The target was a type II toxin-antitoxin system RelE/ParE family toxin: MIDFAFHPEAQNEFKFSIDIYEEYEKSLGHKFAVEVFRTVERILMYPDAWPFINSSIRRCLLRRFPYGIIYAYNKQKEEIIVLAVMHLHRDPKYWVYRV

The starting binder was an antibody Fv, numbered sequentially along each chain (H: for heavy, L: for light, no prefix for target residues): VH: DVQLQESGPSLVKPSQTLSLTCSVTGDSSLYDEWSWIRKFPGNRLEYMGYVFGDDHTDYNPSLKSRISITRDTSKNQYYLDLNSVTTEDTATYYCANDDYGYWGQGTLVTVSA VL: DIVLTQSPATLSVTPGNSVSLSCRASQSVSKELHWYQQKSHESPRLLIKYASTLQSGIPSRFSGSGSGTDFTLSINSVETEDFGMYFCQQDFMFPSTFGGGTKLEIK

The predicted pose of the binder on its target:
């Protein structure tokens, strides 16, 4: 069984994005949150199936929303850490310090 | 409730572009995703792709070089363009809102010389 | 793509009896398995989402179960209006895929 956690800054980013979508349209923040957790479930089921974006970090794209889940997978500990809930038009440099 | 209705030509020649319109009436403000699905002769269903939100799209890889799904929010219409059709594209085409299971009645498109 | 195999291809039943329809995925789809009914000359009608969540307006004689790769749609006390085609759909991995269908017909 693989444990997962959000990096604290990824969690804040997730909450901020939820608030933005909910402000744009009622219930859209909820739909975004559901899709993030569906994406995490895909990662937990198939942690090695998603492309590397550098030598050790992978990205799994959300459906419906222009976001990706940036994560690291530690096979020995059977742990996944979500490093970012990243809008696809952002420069990925901002999360590199979270590893 | 919403109602969806597909419209467009029922006959298209090979190598042409198949263009269909999905017209949505009723309270569509609750729905953010509009999909195209087709049913081939012999009851095989194929998910073609969707448009979500402002213009986020994703397409079945089997169709990715040929398909485009777009929308006109002011008309509450959603469009399918499928380029370079062959007789193997003959199918009944449906538009749908996947969140609540609303489907149009479907439109049969035959690709024939 | 994830292949969904439905069995049996045809199921004959006398009204009043109960039936179960099978859908098996080539790899795990968690609980993201949906069931549809389609009668002749009609569009698909969503019955069950997420393996077991009965949709609004669908009679309670329909139920779904399963997770991972093996899923079942059950109809208690089949009624004459229930005859037609039944499809399963997975939406866990893109592209979404459908099973080949089970025809439910009167015995």
């Amino acid at each position: 069984m693989i444990d997962f956690a959000f990096h604290p800054e990824a969690q804040n980013e997730f909450k901020f994005s939820i608030d933005i979508y909910e402000e744009y349209e009622k219930s859209l923040g909820h739909k975004f949150a559901v899709e993030v957790f569906r994406t995490v479930e895909r990662i937990l089921m198939y942690p090695d199936a998603w492309p590397f974006i550098n030598s050790s970090i992978r990205r799994c794209l959300l459906r419906r929303f222009p976001y990706g889940i940036i994560y690291a997978y530690n096979k020995q500990k059977e742990e996944i850490i979500v490093l970012a809930v990243m809008h696809l038009h952002r420069d990925p440099k901002y999360w590199v310090y979270r590893v | 409730d919403v109602q969806l209705q597909e419209s467009g030509p029922s006959l298209v020649k090979p190598s042409q572009t198949l263009s269909l319109t999905c017209s949505v009436t009723g309270d569509s403000s609750l729905y953010d995703e509009w999909s195209w699905i087709r049913k081939f002769p012999g009851n095989r269903l194929e998910y073609m792709g969707y448009v979500f939100g402002d213009d986020h799209t994703d397409y079945n890889p089997s169709l990715k070089s040929r398909i485009s799904i777009t929308r006109d929010t002011s008309k509450n219409q959603y469009y399918l363009d499928l380029n370079s059709v062959t007789t193997e594209d003959t199918a009944t085409y449906y538009c749908a809102n996947d969140d609540y299971g609303y489907w149009g009645q479907g439109t049969l498109v035959t690709v024939s010389a | 793509d994830i292949v969904l195999t439905q069995s049996p291809a045809t199921l004959s039943v006398t009204p009043g009896n109960s039936v179960s329809l099978s859908c098996r995925a080539s790899q795990s789809v968690s609980k993201e398995l949906h069931w549809y009914q389609q009668k002749s000359h009609e569009s698909p009608r969503l019955l069950i989402k997420y393996a077991s969540t009965l949709q609004s307006g669908i009679p309670s004689r329909f139920s779904g179960s399963g997770s991972g790769t093996d899923f079942t749609l059950s109809i208690n006390s089949v009624e004459t209006e229930d005859f037609g085609m039944y499809f399963c759909q997975q939406d866990f991995m893109f592209p979404s895929t459908f099973g080949g269908g089970t025809k439910l017909e009167i015995k």

All structures and binding outcomes here were estimated by computation, and none was measured.

## Step 1: L:Ser30

Leucine in place of L:Ser30, in CDR-L1, was predicted to bind far worse than the starting design, which remained the reference, or best design so far. Serine had hydrogen-bonded to Glu41 on a target helix, whereas the variant could not be placed reliably on the target. A bulky hydrophobic side chain may have fitted poorly beside that carboxylate.

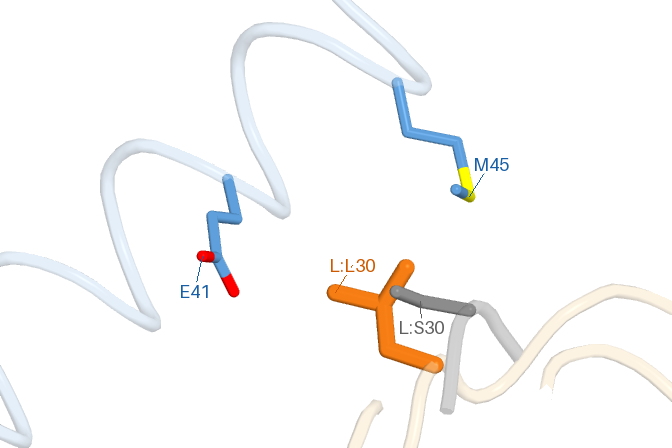
Leucine (orange) in place of L:Ser30 (gray), with target residues Glu41 and Met45 in blue. Throughout, dashed lines are the polar contacts of just the one model drawn; the text goes by what most predictions agree on, which may be fewer bonds.

## Step 2: H:Tyr31

In our calculations, tryptophan in place of H:Tyr31, in CDR-H1, strengthened predicted binding, and the variant became the reference. Tyrosine had made no consistent contact, while tryptophan lay against Tyr21, Tyr24, Glu25 and Leu28. Its larger ring probably covered this mostly helical, partly hydrophobic patch better. Other contacts shifted too: H:Ser29 gained a hydrogen bond to Glu25, and H:Asp99 replaced L:Asp91 as a salt-bridge partner of Arg64.

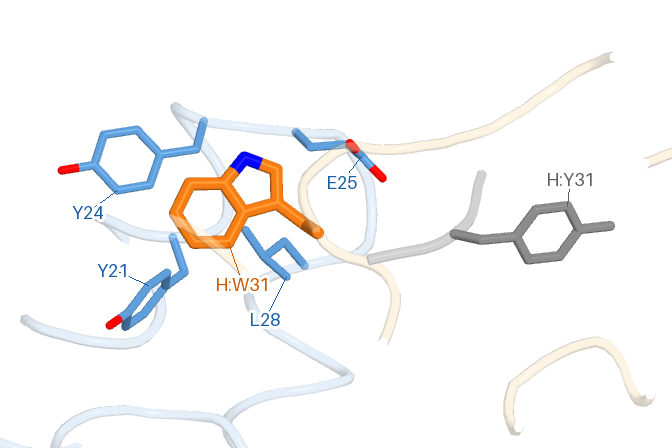
Tryptophan in place of H:Tyr31, with Tyr21, Tyr24, Glu25 and Leu28, and the old binder overlaid on the new pose.

## Step 3: H:Tyr100 and L:Glu32

With lysine in place of H:Tyr100 (CDR-H3) and aspartate in place of L:Glu32 (CDR-L1), the antibody was expected to bind better, and both were carried forward. Neither residue at H:100 engaged the target consistently. The shorter aspartate kept the salt bridge to Arg38, gave up packing against it, and no longer sat near the negative Glu41. Reduced repulsion was a plausible explanation, although neither substitution was tried alone.

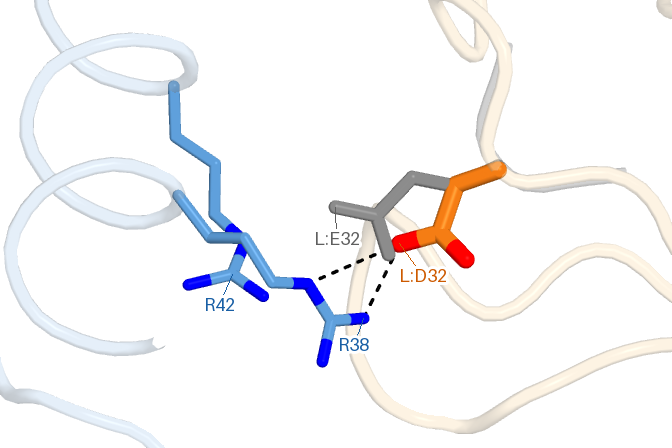
Aspartate in place of L:Glu32, with Arg38 and Arg42.

## Step 4: H:Phe52 and L:Tyr50

Lysine in place of H:Phe52 (CDR-H2), with phenylalanine in place of L:Tyr50 (CDR-L2), bound far worse than the reference according to the prediction, and both were dropped. H:Phe52 had rested against Lys31, Arg64 and Phe65, while L:Tyr50 had only grazed Arg38. No dependable bound arrangement emerged for the variant. Adding positive charge among basic residues seemed the likelier cause, but the two effects could not be separated.

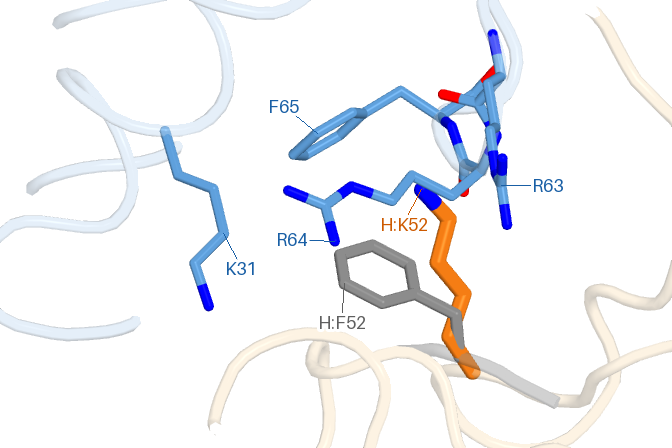
Lysine in place of H:Phe52, overlaid on the earlier pose, with Lys31, Arg63, Arg64 and Phe65.

## Step 5: L:Ser30

Alanine in place of L:Ser30 was computed to leave binding about the same, so the reference kept serine. The hydrogen bond to Glu41 gave way to simple packing against that residue. The bond therefore appeared dispensable, suggesting that leucine's trouble in step 1 had been its size.

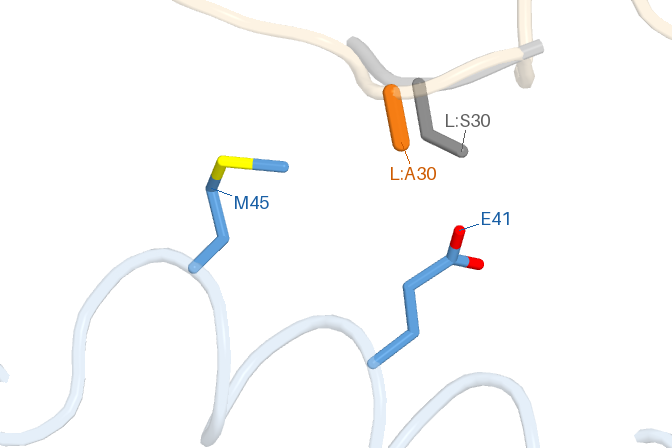
Alanine in place of L:Ser30, with Glu41 and Met45.

## Step 6: H:Glu33 and L:Met93

With valine in place of both H:Glu33 (CDR-H1) and L:Met93 (CDR-L3), expected binding was far weaker, and the reference stood. Glutamate had formed salt bridges with Arg63 and Arg64, and methionine had lain against Arg42 and Trp50. The variant's position on the target was uncertain. Valine offered neither glutamate's charge nor methionine's reach, and either loss could have mattered.

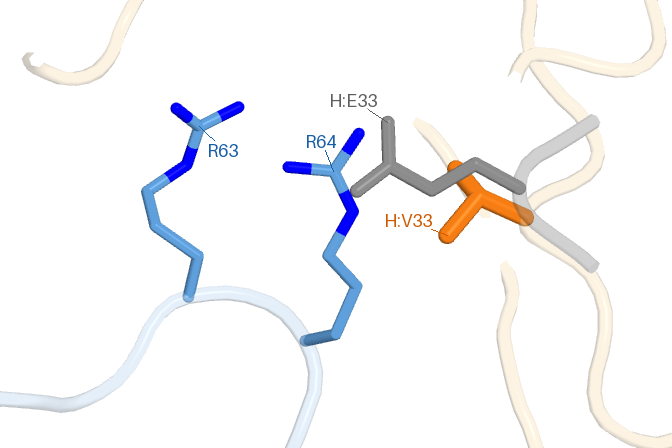
Valine in place of H:Glu33, with Arg63 and Arg64.

## Step 7: H:Trp31 and H:His56

The variant with leucine in place of H:Trp31 and glutamate in place of H:His56 (CDR-H2) was predicted to bind much worse than the reference and was set aside. Leucine lost tryptophan's packing against Glu25 and Leu28, along with its backbone hydrogen bond to Lys31. Histidine had leaned on Arg64, but glutamate met Pro66 and formed no salt bridge. Hydrophobicity alone seemed insufficient at H:31, though both substitutions may have contributed.

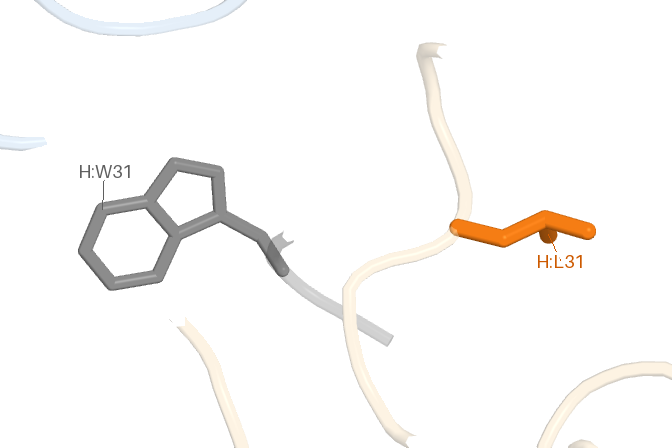
Leucine in place of H:Trp31, with the old binder overlaid on the new pose and no target residue near enough to draw.

## Step 8: L:Asp91 and L:Phe92

Leucine in place of L:Asp91 and glutamate in place of L:Phe92, both in CDR-L3, sharply weakened computed binding and were discarded. Aspartate had formed a salt bridge with Arg63. Phenylalanine had covered Glu41 and Arg42, with a backbone hydrogen bond to the latter. The variant yielded no trustworthy complex, perhaps because it lost a charge pair and an aromatic surface while putting an acid near Glu41.

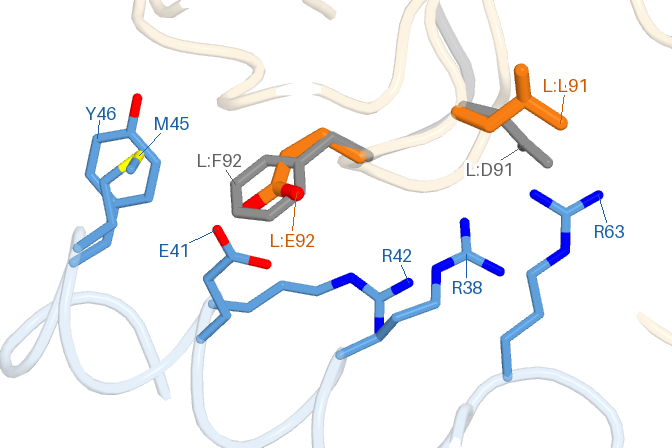
Leucine in place of L:Asp91 and glutamate in place of L:Phe92, overlaid on the earlier pose, with target residues including Glu41, Arg42 and Arg63.

## Step 9: L:Ser28

With isoleucine in place of L:Ser28, in CDR-L1, the antibody was expected to bind about equally well, and the reference was retained. Both residues touched Met45 and made a backbone hydrogen bond to Tyr46. Such a bond needs no particular side chain, which probably explained the tolerance.

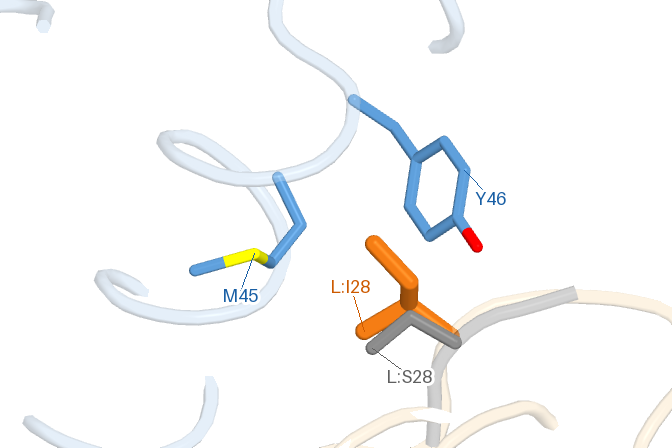
Isoleucine in place of L:Ser28, with Met45 and Tyr46.

## Step 10: H:Phe52

According to the prediction, valine in place of H:Phe52 bound worse than the reference, so phenylalanine stayed. The ring had spanned Lys31, Arg64 and Phe65, whereas valine reached only Arg64. H:Ser29 and H:Trp31 also lost their contacts with Glu25. The site appeared to favor a broad aromatic side chain, consistent with step 4.

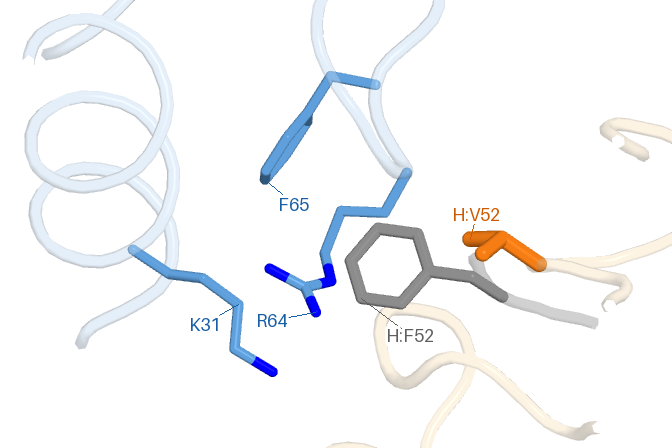
Valine in place of H:Phe52, with Lys31, Arg64 and Phe65.

## Step 11: H:Tyr50 and L:Ser30

Serine in place of H:Tyr50 (CDR-H2), together with alanine in place of L:Ser30, was computed to weaken binding, and neither was kept. Tyrosine had pressed against Arg63 and Arg64 and hydrogen-bonded to the Arg64 backbone, but serine made no lasting contact. Alanine lost the hydrogen bond to Glu41 and only brushed it and Met45. Since alanine alone had changed little in step 5, the loss probably arose at H:50, where serine seemed too short to reach the target loop.

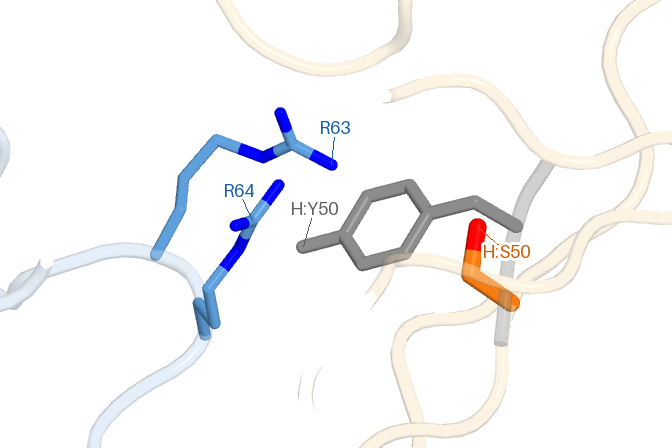
Serine in place of H:Tyr50, with Arg63 and Arg64.

## Step 12: L:Phe92

With proline in place of L:Phe92, modelled binding was far poorer, and the reference was unchanged. Packing against Glu41 and Arg42 and the backbone hydrogen bond to Arg42 gave way to glancing contact with Arg42 and Arg63. L:Ser28 and L:Ser30 lost their hydrogen bonds, and L:Met93 left Trp50. Besides removing the aromatic ring, proline may have constrained the loop in a way that displaced its neighbours.

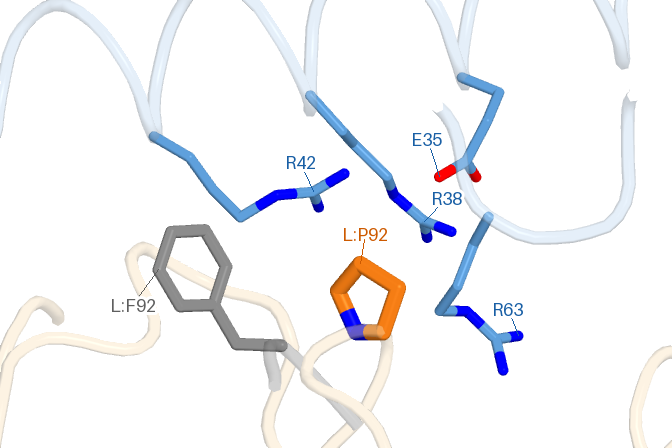
Proline in place of L:Phe92, with Glu35, Arg38, Arg42 and Arg63, and the old binder overlaid on the new pose.

## Step 13: L:Phe94

The variant with proline in place of L:Phe94, in CDR-L3, was predicted to bind better and became the reference. Phenylalanine had scarcely reached Arg63, while proline settled against Trp50 in a target loop. H:His56 also gained contact with Pro66, although contacts with Glu25, Arg42 and Met45 were lost elsewhere. Proline often stacks well on aromatic rings, which may have helped here, and unlike in step 12 it replaced a residue that was hardly engaged.

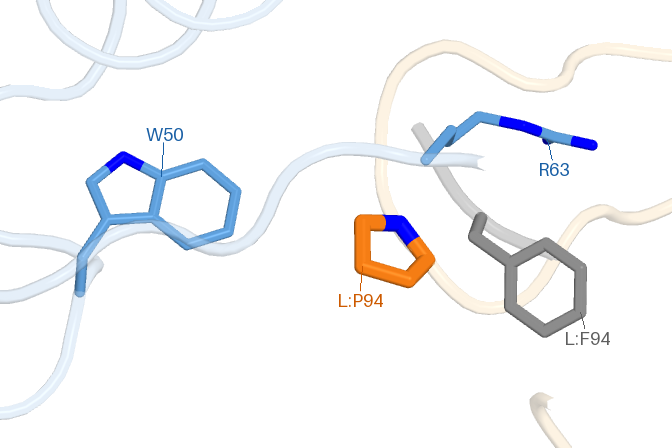
Proline in place of L:Phe94, with Trp50 and Arg63.

## Step 14: H:Asp54

In our calculations, glutamate in place of H:Asp54, in CDR-H2, left predicted binding essentially unchanged and was not adopted. Neither acid held a persistent contact, so the extra length apparently mattered little. H:His56 gained a hydrogen bond to the Arg64 backbone without evident benefit.

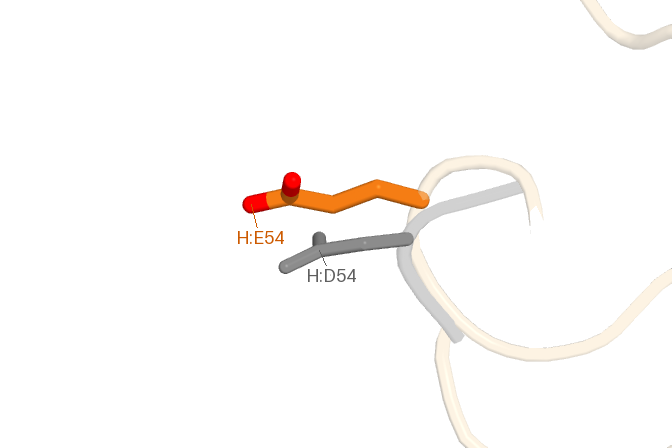
Glutamate in place of H:Asp54, with no target residue near enough to draw.

## Step 15: H:His56 and L:Asp91

With tryptophan in place of H:His56 and glutamine in place of L:Asp91, the antibody was expected to bind worse, and the reference stood. Tryptophan kept histidine's contacts with Arg64 and Pro66 but exchanged Phe65 for Leu88. Glutamine still lay against Arg63 and added a backbone hydrogen bond to Arg42. Meanwhile H:Trp31 lost Tyr24 and Glu25, and the H:Tyr50 hydrogen bond moved from the backbone of Arg64 to that of Arg63. These shifts, or the charge lost near Arg63, may have outweighed the gains.

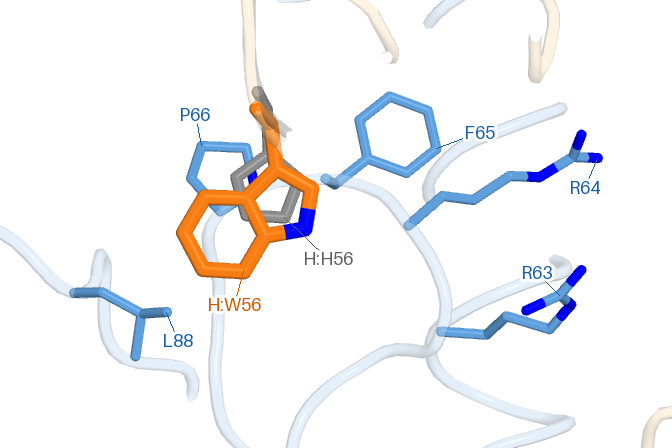
Tryptophan in place of H:His56, with Arg63, Arg64, Phe65, Pro66 and Leu88.

## What the predictions favored

The best design was the reference from step 13, carrying H:Trp31, H:Lys100, L:Asp32 and L:Pro94, and it was predicted to bind far better than the start: VH: DVQLQESGPSLVKPSQTLSLTCSVTGDSSLWDEWSWIRKFPGNRLEYMGYVFGDDHTDYNPSLKSRISITRDTSKNQYYLDLNSVTTEDTATYYCANDDKGYWGQGTLVTVSA VL: DIVLTQSPATLSVTPGNSVSLSCRASQSVSKDLHWYQQKSHESPRLLIKYASTLQSGIPSRFSGSGSGTDFTLSINSVETEDFGMYFCQQDFMPPSTFGGGTKLEIK

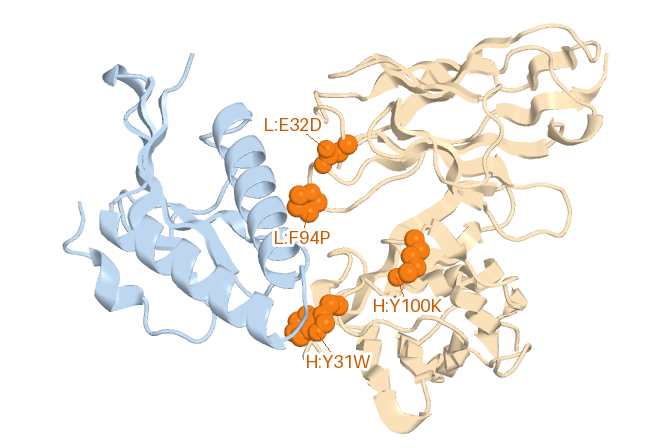
The final complex, with the target pale blue, the binder pale orange and side chains that differ from the start as orange spheres.

The predictions favored rings at the main packing sites: tryptophan at H:31 for the patch from Tyr21 to Leu28, tyrosine at H:50 and phenylalanine at H:52 for the loop around Arg64, phenylalanine at L:92 for Glu41, Arg42, Met45 and Tyr46, and proline at L:94 for Trp50. H:His56 and L:Met93 added packing, though they were changed only in paired substitutions.

Acidic side chains suited the target's basic residues. H:Asp32, H:Glu33 and H:Asp99 between them paired with Lys31, Arg63 and Arg64, while the short L:Asp32 bridged Arg38 and Arg42. A small residue was preferred at L:30, whereas L:28 accepted isoleucine and H:54 either acid.

The predictions argued against bulk at L:30, proline at L:92 and smaller side chains at H:50 or H:52. Less certainly, because the evidence came from pairs, they also disfavored shrinking H:Trp31, removing acids near Arg63 and Arg64, and placing like charges opposite those of the target.